# Refining a nanobody against a TIGR02450 family Trp-rich protein

The surface this nanobody covers on its target, a TIGR02450 family Trp-rich protein, is made of strands and neighbouring loops. It offers a patch of leucines, several charged side chains and backbone groups available for hydrogen bonding. All structures and outcomes here are computational: a prediction, not an assay, decides each verdict.

Target sequence: MNRLNPRKLLLSKWTAAHPQRREKHFLVTELFCDEEGTVLDIELQAVLTRRCQRLSWQTLQNDSEWRMGWR

Starting nanobody: QVQLQESGGGLVQAGGSLRLSCAASGNIYSISAAGWYRQAPGKEREFVAGITDEGTMYADSVKGRFTISRDNAKNTVYLQMNSLKPEDTAVYYCAATLEGSARQYWGQGTQVTVSS

Here is the predicted structure of the unmutated complex.
């Protein structure tokens, strides 16, 4: 399990452990917070295709699917 | 509260340069991470450049032509745009996270128009 501070996820680099659609390297391009400032979701952008998806920030805690950095 | 204000946009001929500024106002915090994004008509907003304590990063389409920088004393982030192309025409948005908050703040956007 990746130990993360969601407040520090913006512009962090990620690698999918199981790349699909030629999408291996990703960048967190947006954070989405509730009214109290708690991070809920992120926007994760595939570097090669520029495709974006909105995910719960906790998705990146799964170290069987996500690795920190561009590897 | 905290507001980001972009400035420096405008009309410029291809090959020209512009410098965008993004100033945080109404706060006493440092900028923790900041980025520039752009959206052309009919297209999705795309990442352009970002800066954190770990360094800078750029979209491939602007690498070598654009430079992001910041002045922490002024709580201001800059985007120097050189060798501008008509494809760079878009509304440019600044977004930032401030120290002590996880909330990402967005500016209202500034129009950049590059004529051929």
């Amino acid at each position: 399990m990746n130990r993360l501070n969601p407040r520090k996820l913006l512009l962090s680099k990620w690698t999918a452990a199981h790349p699909q659609r030629r999408e291996k390297h990703f960048l967190v391009t947006e954070l989405f917070c509730d009214e109290e400032g708690t991070v809920l979701d992120i926007e994760l952008q595939a570097v090669l295709t520029r495709r974006c998806q909105r995910l719960s920030w906790q998705t990146l805690q799964n170290d069987s699917e996500w690795r920190m950095g561009w590897r | 509260q905290v507001q980001l204000q972009e400035s420096g946009g405008g009309l410029v001929q291809a090959g020209g340069s512009l410098r965008l500024s993004c100033a945080a106002s109404g706060n006493i915090y440092s900028i923790s991470a900041a980025g520039w994004y752009r959206q052309a008509p009919g297209k999705e907003r795309e990442f352009v450049a970002g800066i954190t304590d770990e360094g800078t990063m750029y979209a491939d389409s602007v690498k070598g032509r654009f430079t992001i920088s910041r002045d922490n004393a002024k709580n201001t982030v800059y985007l120097q745009m050189n060798s501008l192309k008509p494809e760079d025409t878009a509304v440019y948005y600044c977004a930032a996270t401030l120290e002590g908050s996880a909330r990402q703040y967005w500016g209202q956007g500034t129009q950049v128009t590059v004529s051929s």

Residues are numbered sequentially along each chain, not by an antibody scheme.

In the starting complex, the nanobody's framework takes a large share of the interface. Its Y37 hydrogen-bonds to the backbone of target T29, F47 covers target L11, L27 and T29, and W106 rests on target E30. Binder R45 and E46 form salt bridges with target E30 and R50, respectively. The binding loops, CDR1, CDR2 and CDR3, all meet the leucine patch.

Each mutant is built from, and compared with, the parent sequence, meaning the best design so far.

## 1. I51P

Against the parent sequence, I51P is predicted to leave binding essentially unchanged. This CDR2 position only grazes target L11, as either isoleucine or proline. The pose shifts, however: binder M57 trades target L11 for W70, and binder F47 loses target T29. Proline restricts the backbone, which may account for the movement. The replacement is not kept.

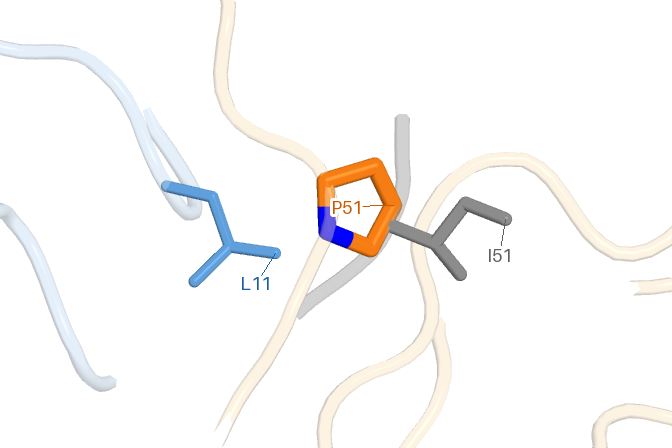
I51P beside target L11, with the old side chain in gray, the new one in orange and target residues in blue. Here and below, any dashes link polar atoms that lie close in one sampled model; some don't hold up in repeat predictions, and the text doesn't count them.

## 2. M57N

Our model suggests that M57N hinders recognition of the target. In the parent sequence, this CDR2 methionine lies against target L11 and L27, whereas the mutant cannot be placed on the target with confidence. A short, polar amide is probably a poor partner for leucines, which offer it no side-chain hydrogen bonds. The parent sequence stays.

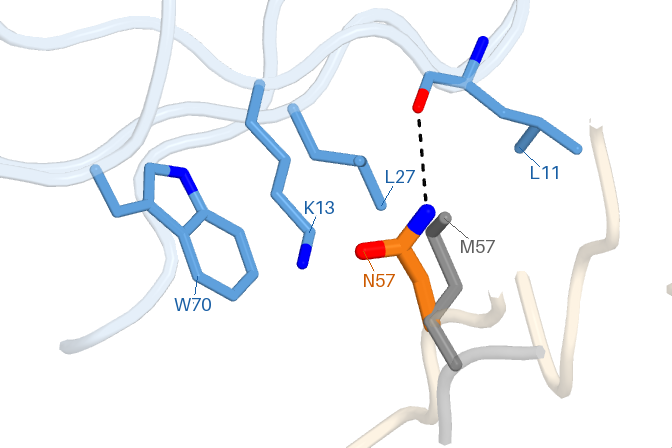
M57N with target L11, K13, L27 and W70.

## 3. A34D

Predicted binding to the target under A34D is impaired. Binder A34, in CDR1, has only marginal contact with target L11, and no reliable complex emerges with aspartate. The contacts do not explain the loss, though a larger, charged side chain may disturb the nanobody's own packing. Alanine is retained.

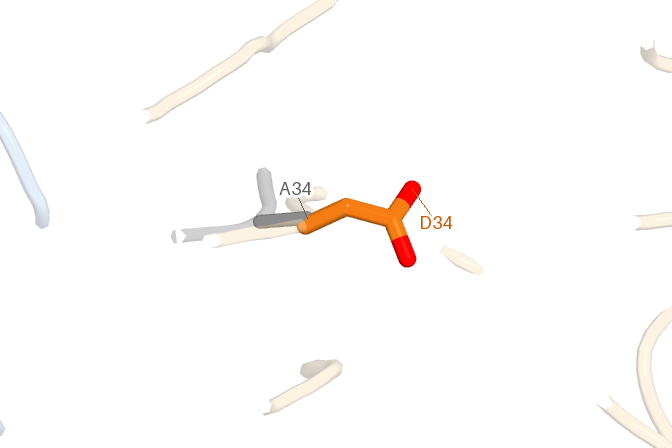
A34D, with no target residue close enough to be drawn.

## 4. I51D and T97I

Together, I51D and T97I are predicted to give about as good a binder as the parent sequence. In CDR2, D51 skims target L11 just as isoleucine does. In CDR3, I97 keeps the threonine's contact with target L10 and adds L31, as suits a larger nonpolar group. Elsewhere, binder D53 gains a salt bridge with target K8, while binder M57 exchanges target L11 for K13. These changes bring no net benefit, and neither replacement is carried forward.

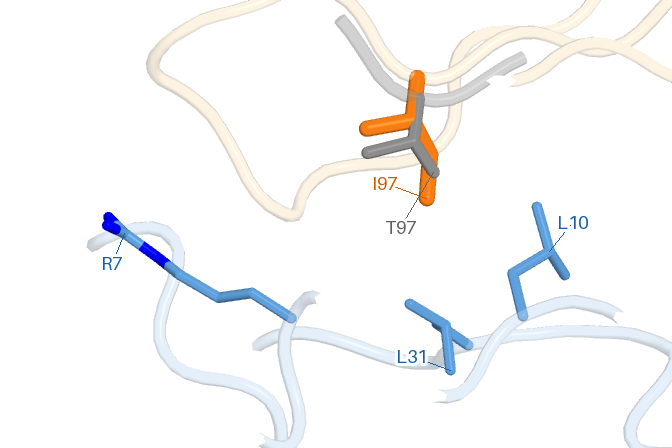
The T97I replacement with target R7, L10 and L31.

## 5. A34I

The modelling suggests that A34I weakens recognition of the target. Alanine's faint contact with target L11 gives way to an uncertain binding arrangement. Since a charged and a hydrophobic replacement both lose ground, limited room at this CDR1 position is a likelier cause than polarity alone. The parent sequence keeps A34.

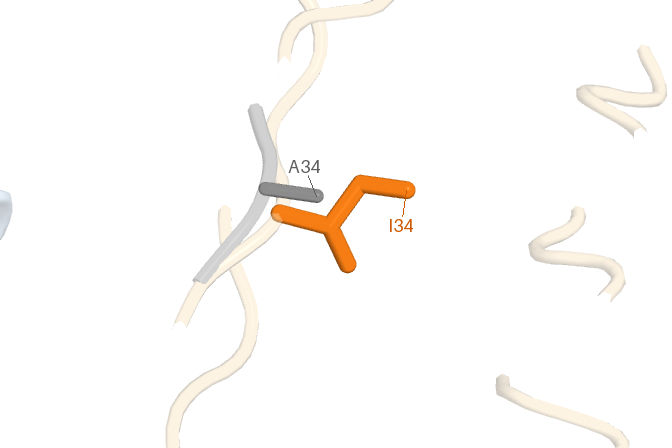
A34I, with no target residue near enough to appear.

## 6. G50L

Under G50L, computed binding is impaired. The CDR2 glycine only brushes target L11, and the mutant has no dependable placement on the target. Adding leucine near a leucine patch looks chemically reasonable, but glycine may be leaving space that the target or neighbouring binder residues need. The replacement is dropped.

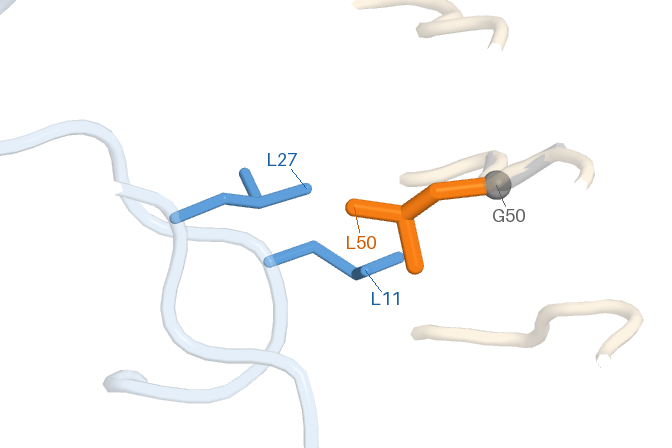
G50L laid onto the pose of the parent sequence, with target L11 and L27.

## 7. T52Q

Compared with the parent sequence, T52Q is predicted to make a poorer binder. T52, in CDR2, sits against target L11; with glutamine, the model cannot settle how the proteins meet. Threonine's compact, methyl-bearing side chain plausibly fits the leucine better than a long, flexible amide does. T52 stays.

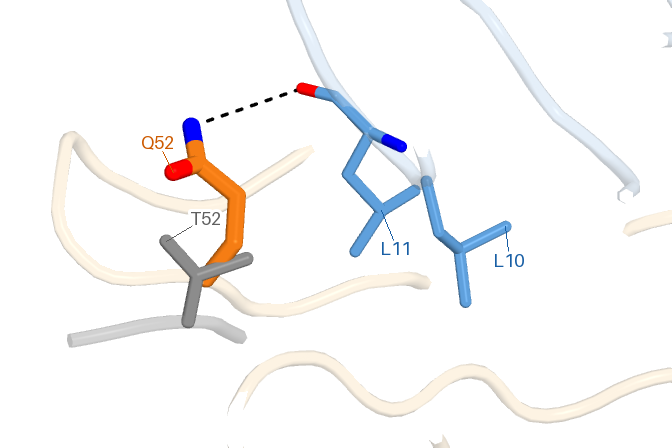
T52Q with target L10 and L11.

## 8. S32R and S101G

Our model suggests that S32R with S101G enhances recognition of the target. Neither serine has a consistent target contact. In CDR1, the new R32 hydrogen-bonds to the backbone of target R7 and lies along R7 and K8, while G101 in CDR3 just grazes R7.

Arginine beside basic residues may seem surprising, but its long stem can pack against theirs while its tip donates a hydrogen bond to backbone. The contacts point toward R32, although this mutant cannot divide the credit. Both replacements enter the parent sequence.

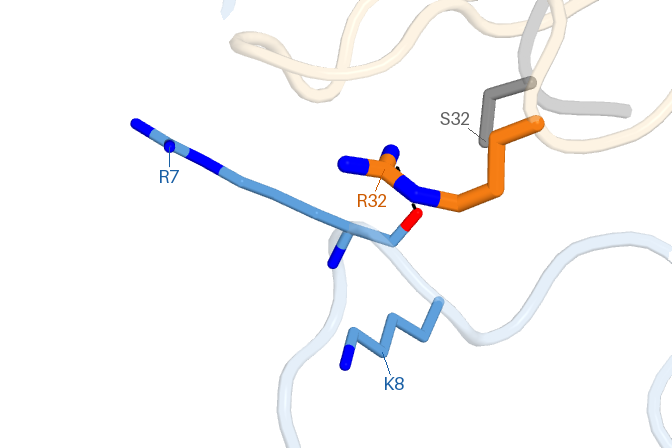
The S32R replacement with target R7 and K8.

## 9. G100S

Predicted binding under G100S is preserved. Glycine and serine alike make only glancing contact with target R7 from this CDR3 position. The small hydroxyl group seems to be accommodated without finding a useful partner, and the parent sequence keeps G100.

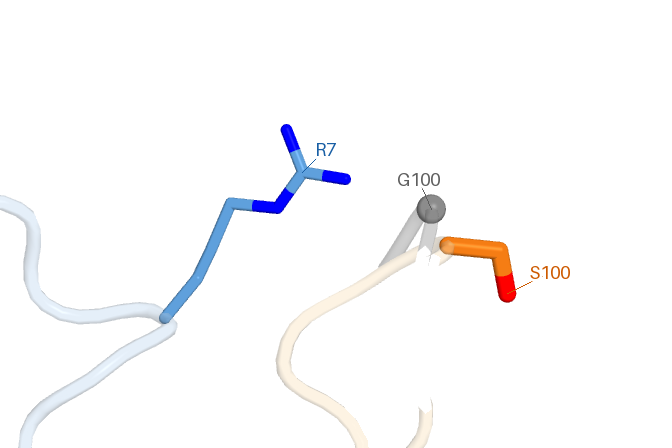
G100S with target R7.

## 10. T97I

On its own, T97I is expected to leave the nanobody level with the parent sequence. The CDR3 isoleucine again reaches target L31 as well as L10, but binder A33 loses its contact with L10. The gain and the loss may cancel, which is a reason to inspect the whole interface after any replacement. T97 is retained.

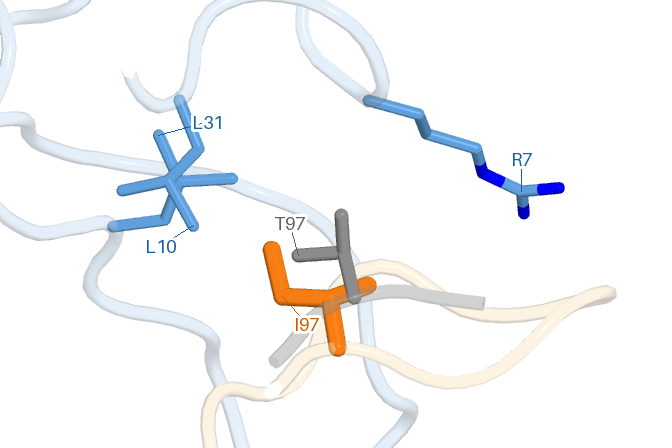
T97I with target R7, L10 and L31.

## 11. M57Y

The prediction is that M57Y hinders recognition of the target. Tyrosine maintains the CDR2 contacts with target L11 and L27 and adds K13, while binder Q104 no longer rests on target E30. Despite its wider reach, the rigid ring with its polar hydroxyl may fit this surface less well than an aliphatic chain. The mutant is set aside.

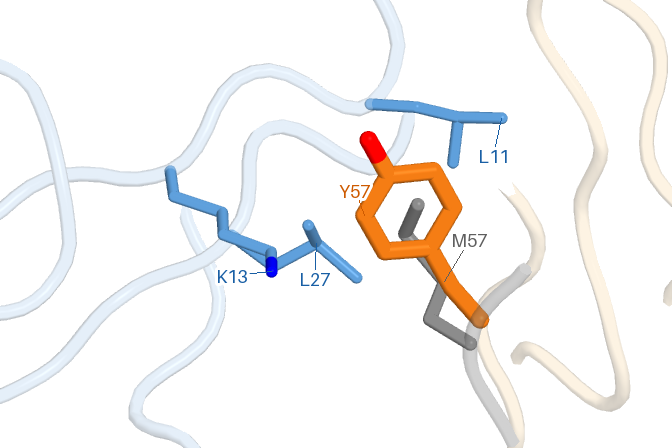
M57Y with target L11, K13 and L27.

## 12. Q104R

Modelled binding under Q104R is severely impaired. In the parent sequence, this CDR3 glutamine nestles against target L10 and E30 and hydrogen-bonds to the backbone of L31. The mutant yields no trustworthy complex.

Nearby target E30 might seem to invite a positive charge. However, arginine is longer than glutamine and its side chain cannot accept a hydrogen bond, so it probably fails to reproduce the amide's fit. Q104 stays.

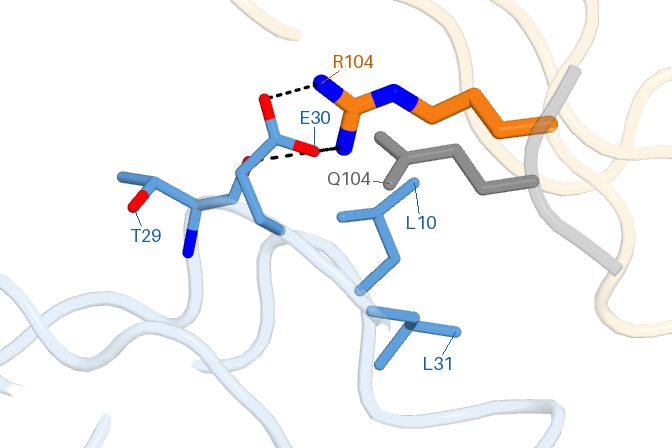
Q104R with target L10, T29, E30 and L31.

## 13. L98F

Against the parent sequence, L98F is predicted to make a far better binder. Neither leucine nor phenylalanine at this CDR3 position touches the target consistently, and the only contact change is that binder Q104 stops packing against target E30. The contacts therefore do not explain the gain. The aromatic ring might support the loop's shape from within the nanobody, but that is conjecture. F98 joins the parent sequence.

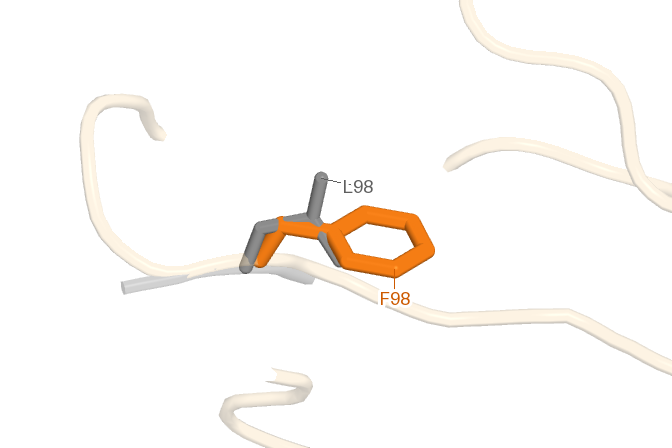
L98F, with no target residue close enough to be shown.

## 14. E54D

Our model suggests that E54D has little effect on recognition of the target. The replacement shortens a CDR2 side chain while conserving its charge, and neither version engages the target steadily. Binder A33 picks up a contact with target L11, to no evident advantage. E54 is kept.

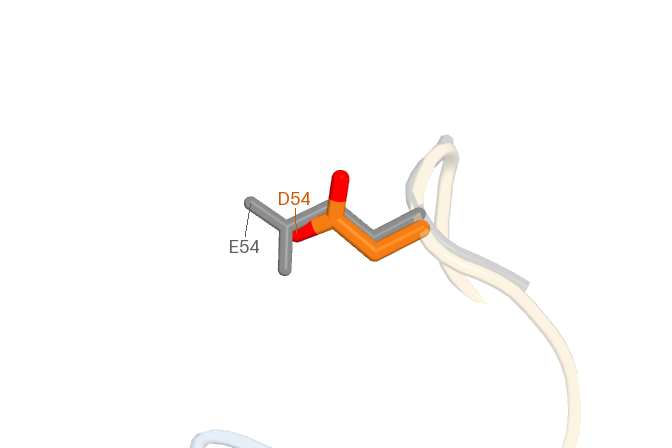
E54D, with no target residue within drawing range.

## 15. M57V

Predicted binding under M57V is improved. Methionine spans target L11 and L27, whereas valine rests on L27 alone, so broader contact is not the explanation. Valine is nonpolar, unlike asparagine, and compact, unlike tyrosine. Its branch next to the backbone also makes it less flexible than methionine, which may give CDR2 a steadier fit. V57 is carried forward.

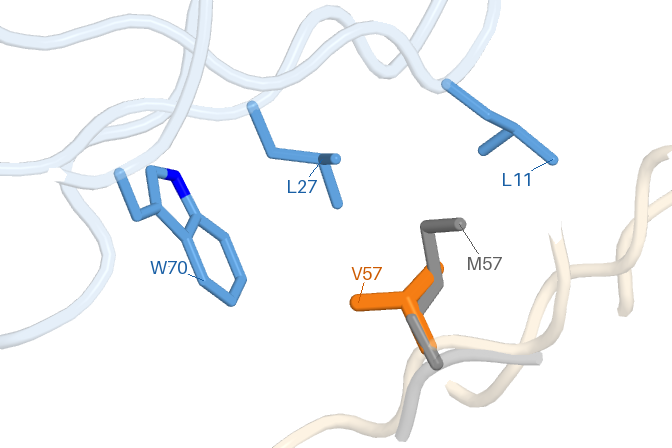
M57V with target L11, L27 and W70.

## 16. V57I

Relative to the new parent sequence, V57I is predicted to give an equivalent binder. Isoleucine retains target L27 and extends to L11 and K13. That the added reach makes little difference supports the idea that a branched aliphatic side chain matters more here than the area it covers. Valine remains.

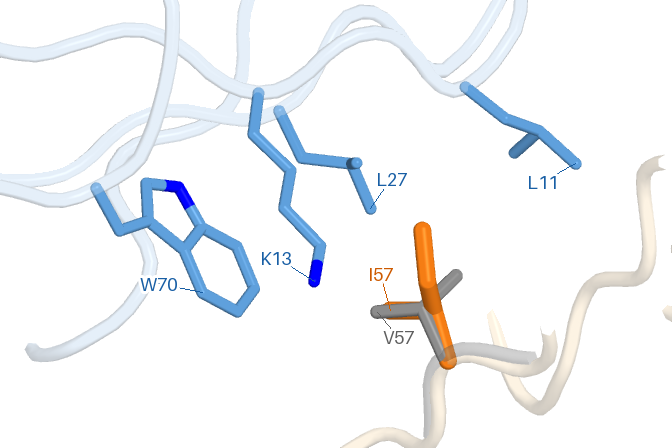
V57I with target L11, K13, L27 and W70.

## 17. R32M

The model indicates that R32M hampers recognition of the target. Methionine still lies against target K8, but loses the arginine's packing with R7 and its hydrogen bond to the R7 backbone. This mutant isolates position 32 in CDR1 and suggests that a long side chain is not enough without a hydrogen-bond donor at its tip. R32 is retained.

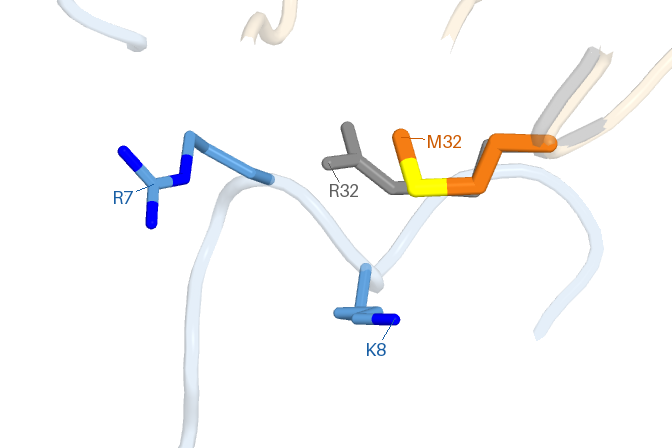
R32M with target R7 and K8.

## 18. G101K and A102I

Computed binding under G101K and A102I is greatly impaired. In CDR3, K101 only skims target R7, as glycine does, while I102 keeps the alanine's contact with R7 and adds target G37. These contacts do not account for so large a loss. Lysine may be repelled by R7, the loop may need glycine's flexibility, or isoleucine may crowd the site. Neither replacement can be blamed separately, and both are discarded.

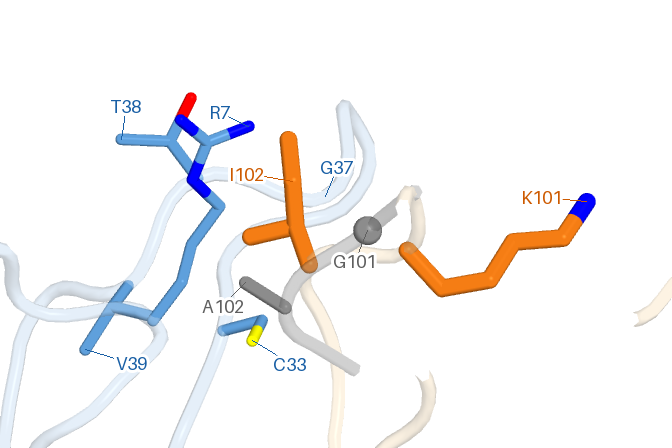
G101K and A102I with target R7, C33, G37, T38 and V39.

## 19. R32L and G100N

Against the parent sequence, R32L with G100N is predicted to leave the nanobody a poorer binder. In CDR1, L32 loses the backbone hydrogen bond and scarcely reaches target R7 and K8. In CDR3, N100 gives up glycine's faint contact with R7. Losing the arginine is a plausible cause, given R32M, but G100N may contribute too. Neither is adopted.

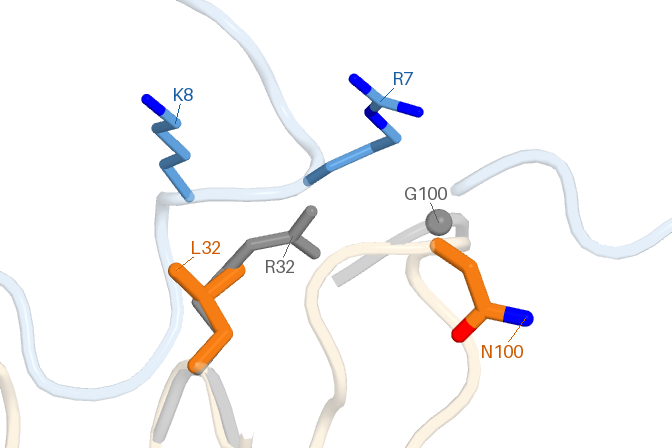
R32L and G100N with target R7 and K8.

## The resulting design

The best design overall carries S32R, M57V, L98F and S101G. It is predicted to bind far better than the starting nanobody, and its interface is modelled with confidence.

Final sequence: QVQLQESGGGLVQAGGSLRLSCAASGNIYSIRAAGWYRQAPGKEREFVAGITDEGTVYADSVKGRFTISRDNAKNTVYLQMNSLKPEDTAVYYCAATFEGGARQYWGQGTQVTVSS

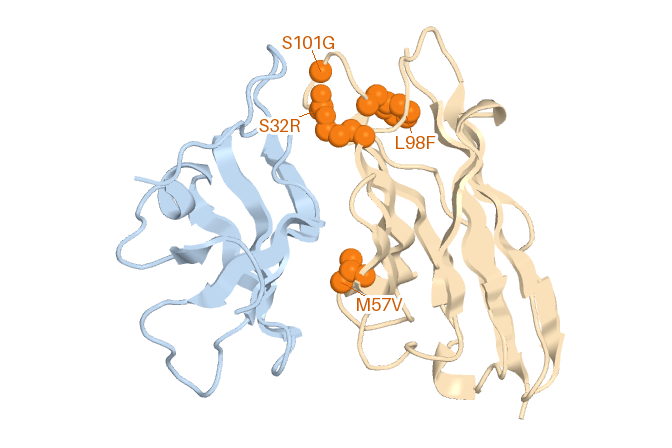
The whole final complex, with the target in pale blue, the binder in pale orange and the side chains that differ from the start as orange spheres.

## What this target wants from a binder

The predictions favor compact side chains over target L10, L11 and L27, combined with hydrogen bonds to the target's backbone. On the binder, A33, T52, V57 and T97 cover those leucines alongside the aromatic F47. Position 57 does best with valine or isoleucine, and position 97 accepts threonine or isoleucine.

For backbone recognition, the predictions favor arginine at binder position 32, reaching target R7, and glutamine at 104, reaching target L31. Binder R103 also bonds to the backbone of target D34 and rests on C33. Framework residues Y37, R45, E46, F47 and W106 supply the same aromatic packing and salt bridges as at the start, though no mutant tests them or R103. Phenylalanine at binder position 98 is strongly favored despite having no steady target contact.

The predictions argue against enlarging binder A34 or G50, and against glutamine at 52, asparagine or tyrosine at 57 and a nonpolar substitute for R32. They most strongly disfavor Q104R and the combination of G101K with A102I. Across this surface, they favor side chains of suitable shape and hydrogen-bonding ability over those that simply touch more of the target.